# Mutating an antibody Fv against a deazaflavin-dependent oxidoreductase

The target, a nitroreductase family deazaflavin-dependent oxidoreductase from Actinomycetes: MESDATATDFNQPVIDEFRAHGGRVGGMFEGATLALLTTTGARTGRRRSSPVGWVSVDGRHVVVASAGGAPANPSWYTNLVADPRLTVENGTDTYAATAEILRGQDRADLWDRVIAVAPGYADYQNRTAREIPLIVIRRQ

The starting Fv: VH: EVQLVESGGGLVQPGGSLRLSCAASGLTFKLFSMSWVRQAPGKGLEWVSVFRKNGRKYNADSVKGRFTISRDNSKNTLYLQMNSLRAEDTAVYYCARHSGIGEMDVWGQGTTVTVSS VL: DIQMTQSPSSLSASVGDRVTITCRASQSAYKYLNWYQQKPGKAPKLLIYATTILDSGVPSRFSGSGSGTDFTLTISSLQPEDFAIYYCQETSYYTHGITFGPGTKVDIK

The two are predicted to dock like this:
Amino acid sequence: MESDATATDFNQPVIDEFRAHGGRVGGMFEGATLALLTTTGARTGRRRSSPVGWVSVDGRHVVVASAGGAPANPSWYTNLVADPRLTVENGTDTYAATAEILRGQDRADLWDRVIAVAPGYADYQNRTAREIPLIVIRRQ
Amino acid sequence: EVQLVESGGGLVQPGGSLRLSCAASGLTFKLFSMSWVRQAPGKGLEWVSVFRKNGRKYNADSVKGRFTISRDNSKNTLYLQMNSLRAEDTAVYYCARHSGIGEMDVWGQGTTVTVSS
Amino acid sequence: DIQMTQSPSSLSASVGDRVTITCRASQSAYKYLNWYQQKPGKAPKLLIYATTILDSGVPSRFSGSGSGTDFTLTISSLQPEDFAIYYCQETSYYTHGITFGPGTKVDIK
């Protein structure tokens, strides 16, 4: 995991554009559907926002802890394991939500549907030995 | 397995035109951004054009007004229409798939364009 | 547009040497920097993306570092199969263009 300053360098330009343009982000992210997740730091207690891919499958909203195929899970996933409550920004909508981390066959079944609509996540899975977590987001 | 195969290269006179094709297997084009990248003999890589997955298209300054990228999703094929060709357009032309933050993780083997009298 | 430079333009080194290649951007590319390896007569191959992340199957002797305008590719112990040209490539967040560095040729003694 990179330092706090390095993570800010990576994410902050995306966060700023997301908020300025109603959830639309350009450049290498052009055409992607993103959300911002604001989670409570498991170690620090501080609230922290992270941009994530936002996948809709069968009326369910799914976020994927791929971290671009990096070898470690992203911090926002670790935070949601410790405290599943979060704030979601999607488009111009902002709301409180609860995370459900899928495991076992439920995760496997959802994974197949996720990669059917967003096949880039299969490529990320091939880049790492860890099983990439799937999280269902439920609006409060 | 994802594979990209370029075709349509050849010998052409200055001012002429060619259309390059890149056929894909193992992926659905509309779900990915795709680029053409060229390499002149003995030279480095130069990005030429991109077709973003949202349909937006961008060209390098060196080819603006002369080259047009397009995509036929039903044929899983990317095209590069090259007009008003110049000697400096002589290169191997690669088709490449973008992933993640824009990294080109799949490349074709290239097709050679030679612009010469 | 972002201009990219690489240093050195070429080098020769022995098997087992540590090799460092530098890439500089004319304006910040943040962490949106990729590295490619190209062997003679072959298409480029993705090596490192997002500055530090190794593509699948890339040996652990390869590493990337940097942020902003200055980036480094390191080969900790050069192997005979590492003879290639190495390119950096930015996909800066604020531009629609894509820029490769001019390349660094690595020859094995």
């Amino acid at each position: 995991m990179e330092s706090d300053a390095t993570a800010t360098d990576f994410n902050q330009p995306v966060i700023d554009e997301f908020r300025a343009h109603g959830g639309r982000v350009g450049g290498m992210f052009e055409g992607a559907t993103l959300a911002l997740l604001t989670t409570t730091g498991a170690r620090t207690g501080r609230r922290r926002s992270s941009p994530v891919g936002w996948v809709s499958v069968d009326g369910r909203h799914v976020v994927v802890a791929s971290a671009g195929g990096a070898p470690a899970n992203p911090s926002w996933y670790t935070n949601l394991v410790a405290d599943p409550r979060l704030t979601v920004e999607n488009g111009t909508d902002t709301y409180a939500a609860t995370a459900e981390i899928l495991r076992g066959q439920d995760r496997a079944d959802l994974w197949d549907r996720v990669i059917a609509v967003a096949p880039g996540y299969a490529d990320y899975q091939n880049r790492t030995a860890r099983e990439i977590p799937l999280i269902v987001i439920r609006r409060q | 397995e994802v594979q990209l195969v370029e075709s349509g290269g050849g010998l052409v006179q200055p001012g002429g035109s060619l259309r390059l094709s890149c056929a894909a297997s193992g992926l659905t084009f509309k779900l990915f951004s795709m680029s053409w990248v060229r390499q002149a003999p003995g030279k480095g890589l130069e990005w030429v054009s991109v077709f973003r997955k949202n349909g937006r298209k961008y060209n390098a300054d060196s080819v603006k007004g002369r080259f047009t990228i397009s995509r036929d999703n039903s044929k899983n094929t990317l095209y590069l229409q090259m007009n008003s060709l110049r000697a400096e357009d002589t290169a191997v032309y690669y088709c490449a798939r973008h992933s993640g933050i824009g990294e080109m993780d799949v490349w074709g083997q290239g097709t050679t364009v030679t612009v010469s009298s | 547009d972002i201009q990219m430079t690489q240093s050195p333009s070429s080098l020769s080194a022995s098997v087992g040497d540590r090799v460092t290649i530098t890439c500089r951007a004319s304006q910040s590319a943040y962490k949106y920097l990729n590295w490619y390896q190209q062997k003679p007569g072959k298409a480029p191959k993705l090596l490192i993306y997002a500055t530090t992340i190794l593509d699948s199957g890339v040996p652990s002797r390869f590493s990337g570092s940097g942020s902003g305008t200055d980036f480094t590719l390191t080969i900790s112990s050069l192997q005979p199969e590492d003879f290639a040209i190495y390119y950096c490539q930015e996909t800066s967040y604020y531009t629609h263009g894509i820029t490769f560095g001019p390349g660094t040729k690595v020859d094995i003694k």

The heavy chain met the target's Glu30 loop through CDR-H2 and the Pro119 to Arg127 helix through CDR-H1 and CDR-H3. The light chain covered the target helix carrying Phe10, Pro13 and Glu17, reached the loops at Met28 and Gly68, and also engaged Arg127.

Antibody residues are labelled heavy or light here, and all others belong to the target. Numbering is sequential along each chain, with no antibody scheme applied. All structures and effects below were computed, and none was confirmed by experiment. Each variant was compared with the baseline, meaning the best design up to that point.

## CDR-H3 and CDR-L3

Heavy I101L changed an isoleucine that rested against target Phe10. It was predicted to strengthen binding greatly and became the baseline. Heavy Leu101 lay against Phe29 instead and made a backbone hydrogen bond to Tyr124, which heavy Glu103 now also touched and hydrogen-bonded. Light Tyr93 lost its bond to Glu17 and its contact with Val25. Moving the side-chain branch away from the backbone may have let CDR-H3 settle better between the target's aromatic rings.

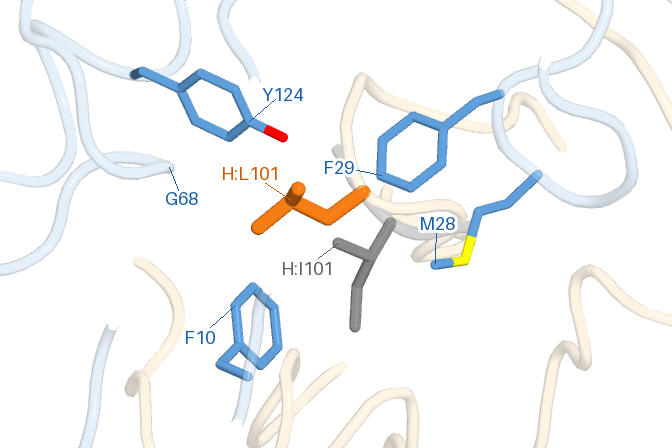
Heavy I101L near target Phe10, Phe29 and Tyr124, with the old side chain gray, the new one orange and the target's residues blue. The close-ups each come from a single predicted structure, whose polar contacts are dashed; a bond that most other predictions lack is treated as absent in the text.

Light Y93H replaced a tyrosine that touched Pro13 and Glu17 and hydrogen-bonded to the Pro13 backbone. This was expected to help, and it was carried forward. The histidine hydrogen-bonded to Glu17 and contacted Pro13, Val14 and Val25, although light Tyr32 let go of Phe10. The smaller ring probably placed a polar group better for the glutamate.

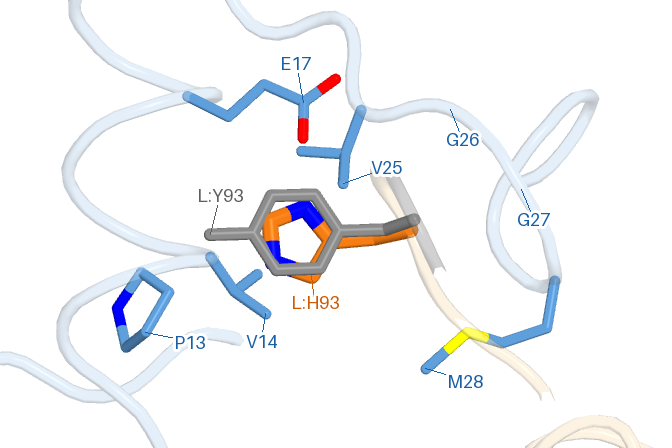
Light Y93H with target Pro13, Val14, Glu17 and Val25.

## Around Glu30, Gly68 and Arg127

One variant combined heavy R56V, light Y49W and light H93T. Heavy Arg56 had formed a salt bridge with Glu30, and light His93 had bonded to Glu17. Light Tyr49, a framework residue, had sat against Gly68, Tyr124 and Arg127, hydrogen-bonding to Arg127 and the Gly68 backbone. Predicted binding weakened sharply, and the baseline stayed. The complex could not be modelled reliably, so the loss of polar partners is only a plausible cause.

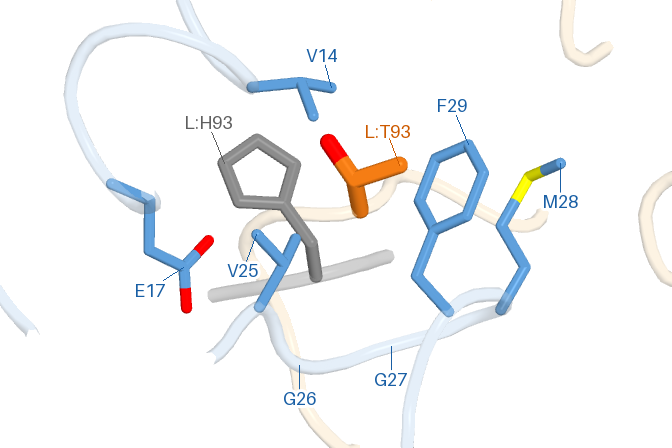
Light H93T with target Val14, Glu17 and Val25.

Heavy R56F and heavy D105K were then paired with light Y49W. Besides the Glu30 salt bridge and the tyrosine's bonds, this altered heavy Asp105, which had a salt bridge to Arg127 but lay near the similarly charged Asp123. The set was expected to hurt badly and was dropped. No dependable pose emerged. A lysine might have suited Asp123 while repelling Arg127, but its effect could not be separated from the others.

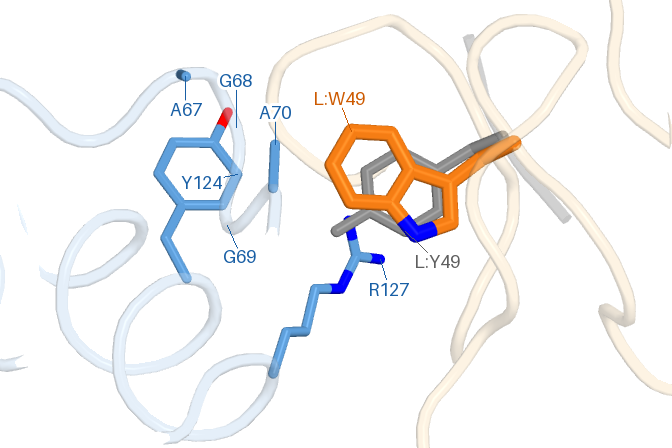
Light Y49W with target Gly68, Tyr124 and Arg127.

Heavy Y58N shortened a tyrosine that leaned on Glu30 and hydrogen-bonded to it. On its own, this was predicted to weaken binding greatly, so the tyrosine stayed. The asparagine made no lasting target contact, presumably because it could not reach the glutamate. Across the interface, light Tyr32 regained Phe10 and light His93 lost Val25.

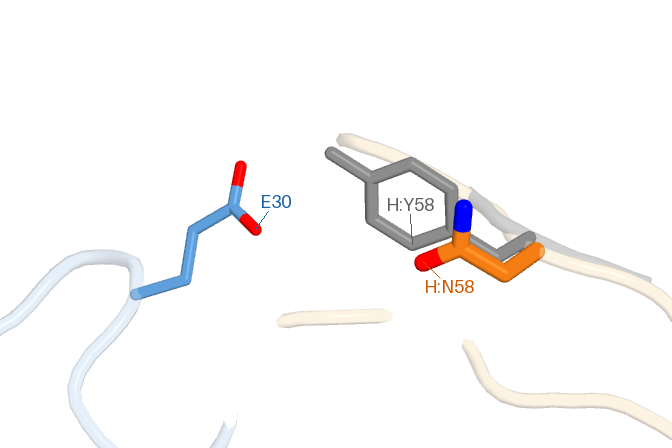
Heavy Y58N with target Glu30.

## CDR-L2 and the adjoining framework

Light T52M altered a threonine with no consistent target contact. Predicted binding was essentially unchanged, and the mutation was not kept. The methionine reached Glu2, but a contact so near the target's N-terminus, outside the main site, probably offered little.

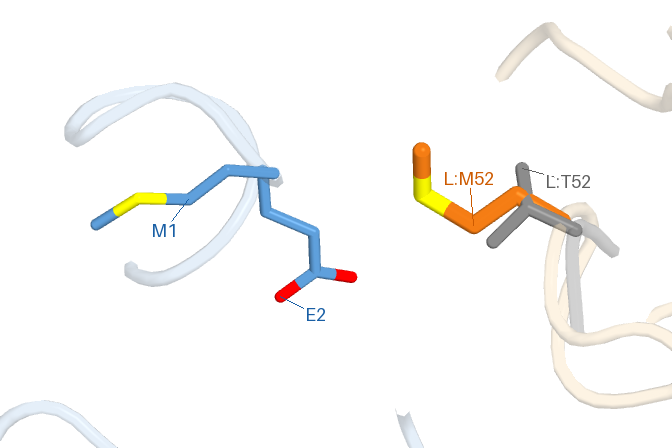
Light T52M with target Met1 and Glu2.

Light Y49T, D55Y and S56Y together changed the surroundings of Arg127, which had a hydrogen bond from light Tyr49, a salt bridge from light Asp55 and contact with light Ser56. The combination was expected to hurt severely and was discarded. Light Thr49 only grazed Gly68 and Arg127. Both new tyrosines lay against Arg127, with light Tyr56 also touching Asn126. Heavy Ser99 gained a hydrogen bond to Arg127, and light Tyr32 returned to Phe10. These additions apparently could not replace the original polar arrangement.

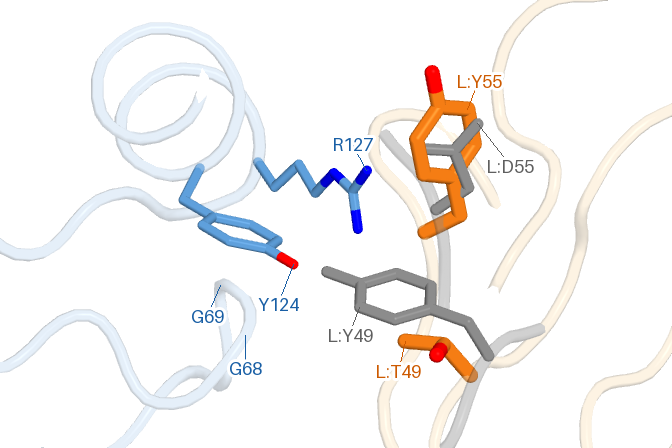
Light Y49T and D55Y with target Gly68, Tyr124 and Arg127.

Light Y49F removed just the hydroxyl from the tyrosine that bonded to Gly68 and Arg127. The prediction was much weaker binding, and the baseline held. The ring still touched both residues, but its hydrogen bonds were gone, as were those from heavy Ser99 and the heavy Leu101 backbone to Tyr124. This suggested that the hydroxyl both anchored the light chain and helped keep CDR-H3 aligned with the target helix.

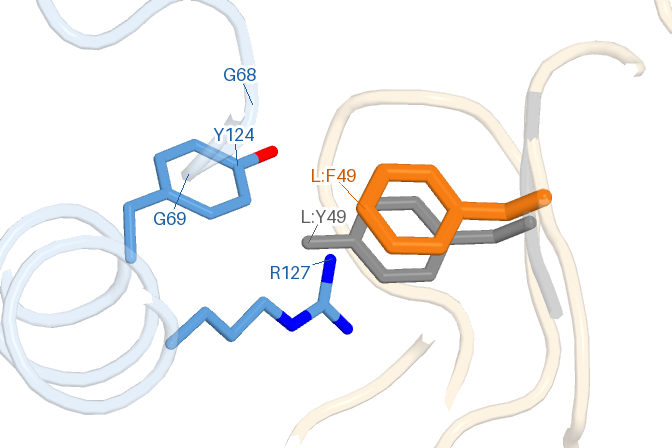
Light Y49F with target Gly68, Tyr124 and Arg127.

Light S56Y was also tried alone, enlarging the serine beside Arg127. It was expected to make little difference and was left out. The tyrosine simply kept that contact. The earlier triple's loss therefore more likely came from light Y49T, light D55Y or the combination.

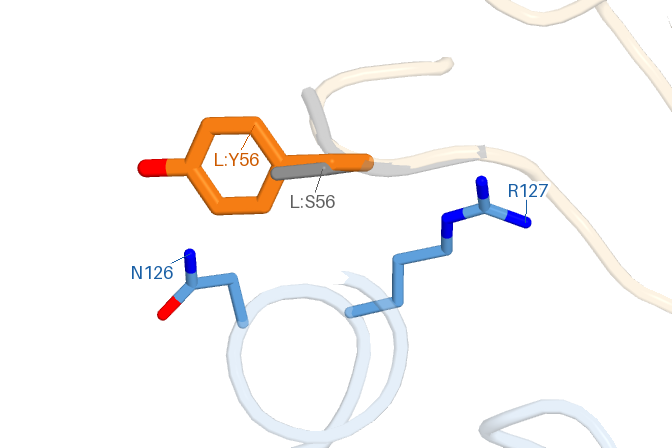
Light S56Y with target Asn126 and Arg127.

## Around Tyr124, Phe29 and Phe10

Heavy S99Y put a large ring in place of a serine that hydrogen-bonded to Tyr124. Binding was predicted to weaken drastically, and the serine remained. With no trustworthy pose, there were no new contacts to interpret. A long, rigid aromatic side chain may have fitted poorly this close to the helix.

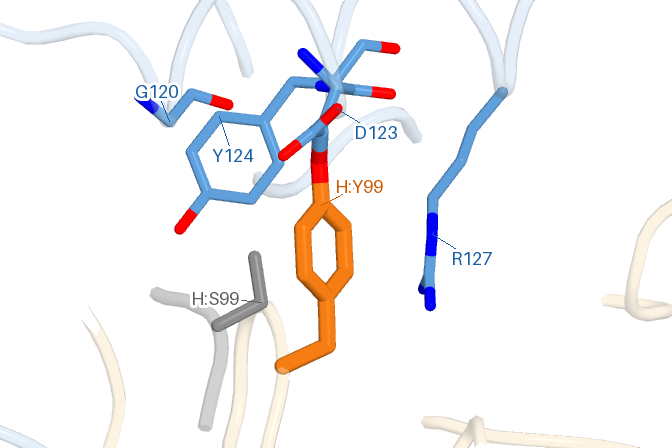
Heavy S99Y with target Gly120, Asp123, Tyr124 and Arg127.

Heavy R52G, S99F and L101Y came as a set. Heavy Arg52 had touched Gly27 and Glu30 and hydrogen-bonded to the Gly27 backbone, while heavy Ser99 and the heavy Leu101 backbone had bonded to Tyr124. This variant was expected to hurt a great deal and was not adopted. Heavy Gly52 had no stable contact, heavy Phe99 lay along Asp123, Tyr124 and Arg127, and heavy Tyr101 reached Phe10, Ala67 and Gly68, bonding to the Ala67 backbone. The Fv shifted, with heavy Phe32 moving from Pro119 and Gly120 to Asp123. Added bulk in CDR-H3 and lost support in CDR-H2 may both have contributed.

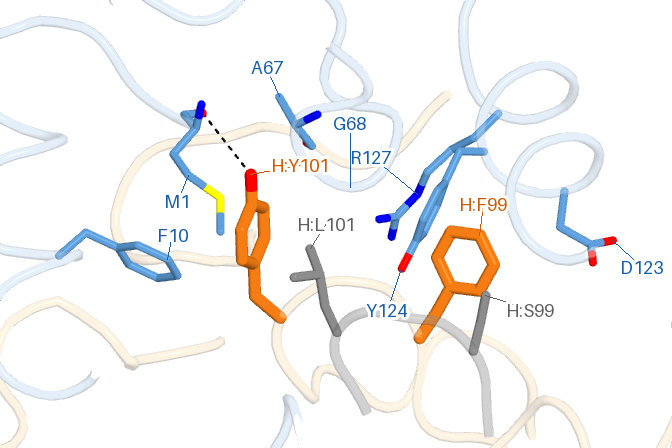
Heavy L101Y and S99F with target Phe10, Ala67, Asp123 and Tyr124.

Light Y32G, Y49D and S56F followed. Light Tyr32 had covered Val14, Met28 and Phe29, light Tyr49 had bonded to Gly68 and Arg127, and light Ser56 had bordered Arg127. Together they were predicted to weaken binding greatly, leaving the baseline in place. The Fv could not be placed with confidence. Stripping aromatic cover from both patches was a likely cause, though no single mutation could be blamed.

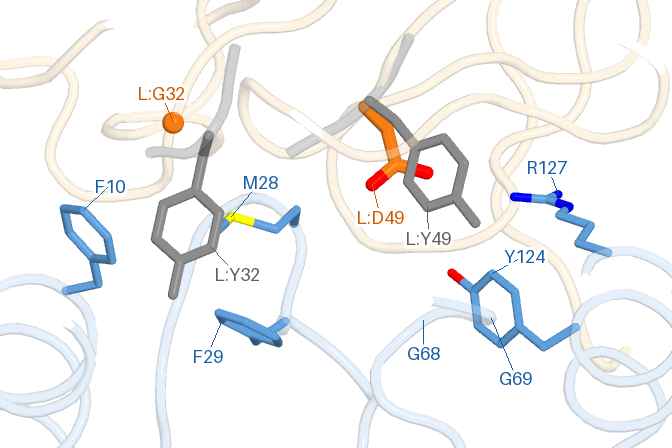
Light Y49D and Y32G, laid onto the baseline's pose, with target Met28, Phe29, Gly68 and Arg127.

Another set comprised heavy R52Y, S99L and G100F. Heavy Arg52 had engaged Gly27 and Glu30, and heavy Ser99 and the heavy Gly100 backbone had hydrogen-bonded to Tyr124. The variant was predicted to strengthen binding, and all three mutations entered the baseline. Heavy Tyr52 still touched Gly27 and Glu30, without the hydrogen bond, and heavy Leu99 rested on Asp123 and Tyr124. Heavy Phe100 kept the backbone bond while nestling among Phe29, Ala32, Leu34 and Tyr124. Filling that hydrophobic patch is an attractive explanation, but no variant isolated it.

Elsewhere, heavy Leu31 gained Val117 and light Tyr32 recovered its packing and hydrogen bond at Phe10. Heavy Lys53 lost Ala32, and heavy Tyr58 lost Glu30, so the value of that tyrosine's contact seemingly depended on its neighbours.

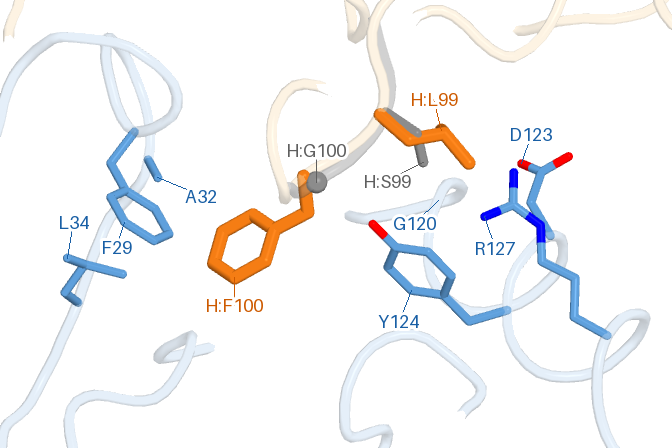
Heavy G100F and S99L with target Phe29, Ala32, Leu34, Asp123 and Tyr124.

## Around Gly27 and Met28

Light Y32F took the hydroxyl from a tyrosine that now touched Phe10, Val14 and Met28 and bonded to the Phe10 backbone. It was expected neither to help nor to hurt appreciably, and was not retained. The phenylalanine contacted Phe10, Pro13 and Val14. In contrast to light position 49, the ring alone appeared sufficient here.

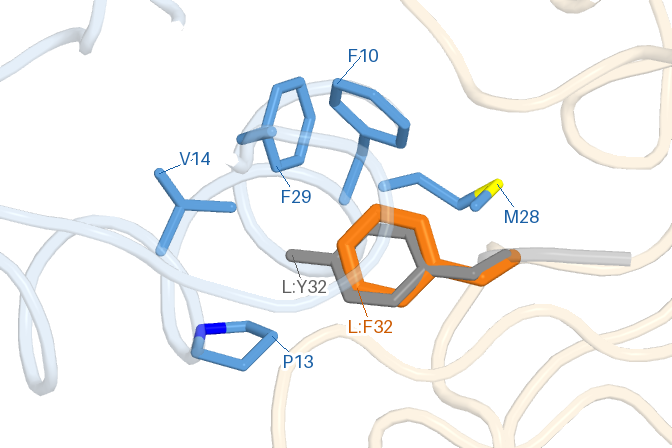
Light Y32F with target Phe10, Pro13, Val14 and Met28.

Light T91L enlarged a threonine lying against Met28. Predicted binding stayed about level, so the threonine was kept. The leucine held Met28 and added Gly27, but brushing a loop glycine probably buried little extra surface.

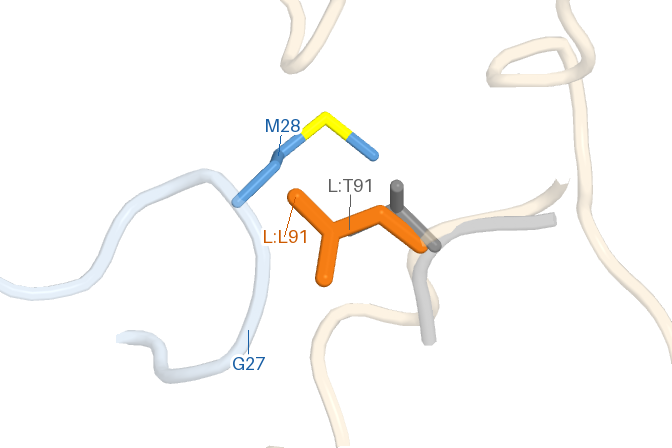
Light T91L with target Gly27 and Met28.

Heavy Y52V and L101I were combined with light Y32D. Heavy Tyr52 had touched Gly27 and Glu30, heavy Leu101 had engaged Phe29 and Tyr124, and light Tyr32 had covered Phe10, Val14 and Met28. The variant was expected to hurt substantially and was set aside. Its pose was too uncertain to show why. It reversed a favourable mutation, shrank a contact residue and put a charge beside hydrophobic side chains, any of which could have mattered.

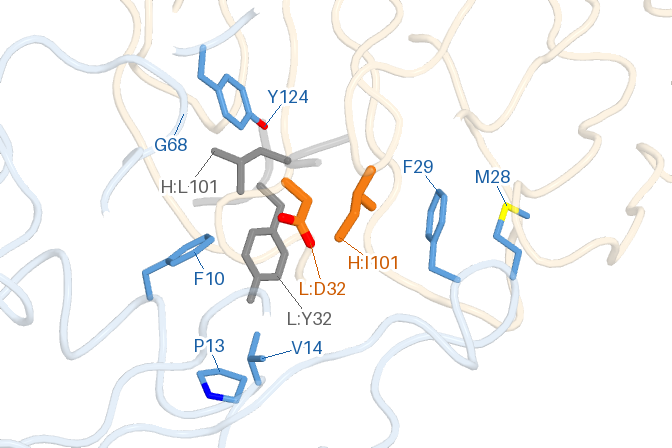
Light Y32D and heavy L101I with target Phe10, Val14, Met28, Phe29 and Tyr124.

## The interface as a whole

The best design carried heavy R52Y, S99L, G100F and I101L with light Y93H. Its interface was modelled confidently, and it was predicted to bind far more strongly than the starting Fv.

Its sequence: VH: EVQLVESGGGLVQPGGSLRLSCAASGLTFKLFSMSWVRQAPGKGLEWVSVFYKNGRKYNADSVKGRFTISRDNSKNTLYLQMNSLRAEDTAVYYCARHLFLGEMDVWGQGTTVTVSS VL: DIQMTQSPSSLSASVGDRVTITCRASQSAYKYLNWYQQKPGKAPKLLIYATTILDSGVPSRFSGSGSGTDFTLTISSLQPEDFAIYYCQETSHYTHGITFGPGTKVDIK

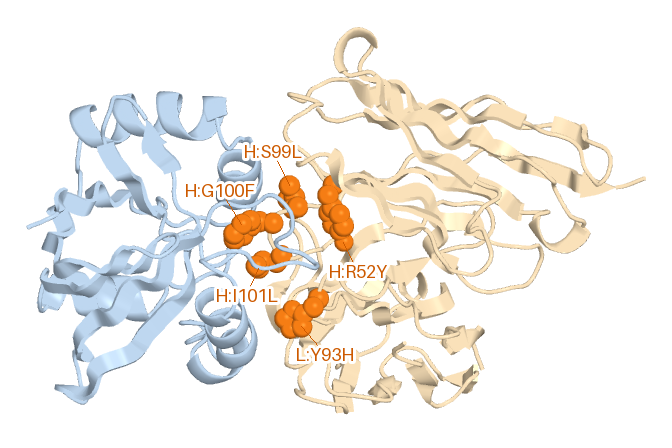
The whole final complex, with the target pale blue, the Fv pale orange and the side chains that differ from the start as orange spheres.

The predictions favoured a hydrophobic CDR-H3 tip against target Phe29 and Tyr124, with its backbone free to hydrogen-bond to Tyr124. Leucine was clearly preferred to isoleucine at heavy 101, while heavy Phe100, Leu99 and Tyr52 were supported only as a group.

Around that core, they favoured polar partners: a tyrosine with its hydroxyl at light 49 for Gly68 and Arg127, and a histidine at light 93 for Glu17. The best design also kept heavy Glu103, heavy Asp105 and light Asp55 around Arg127, heavy Arg97 at Asp123 and heavy Arg56 at Glu30, though none was tested alone. Light 32 accepted either tyrosine or phenylalanine against the Phe10 helix.

The clearest changes to avoid were removing the light Tyr49 hydroxyl, placing tyrosine at heavy 99, and shortening heavy Tyr58 to asparagine while it held Glu30. Combinations that removed salt bridges or the ring at light 32 also fared poorly. Larger side chains at light 52, 56 and 91 were tolerated but brought no predicted gain.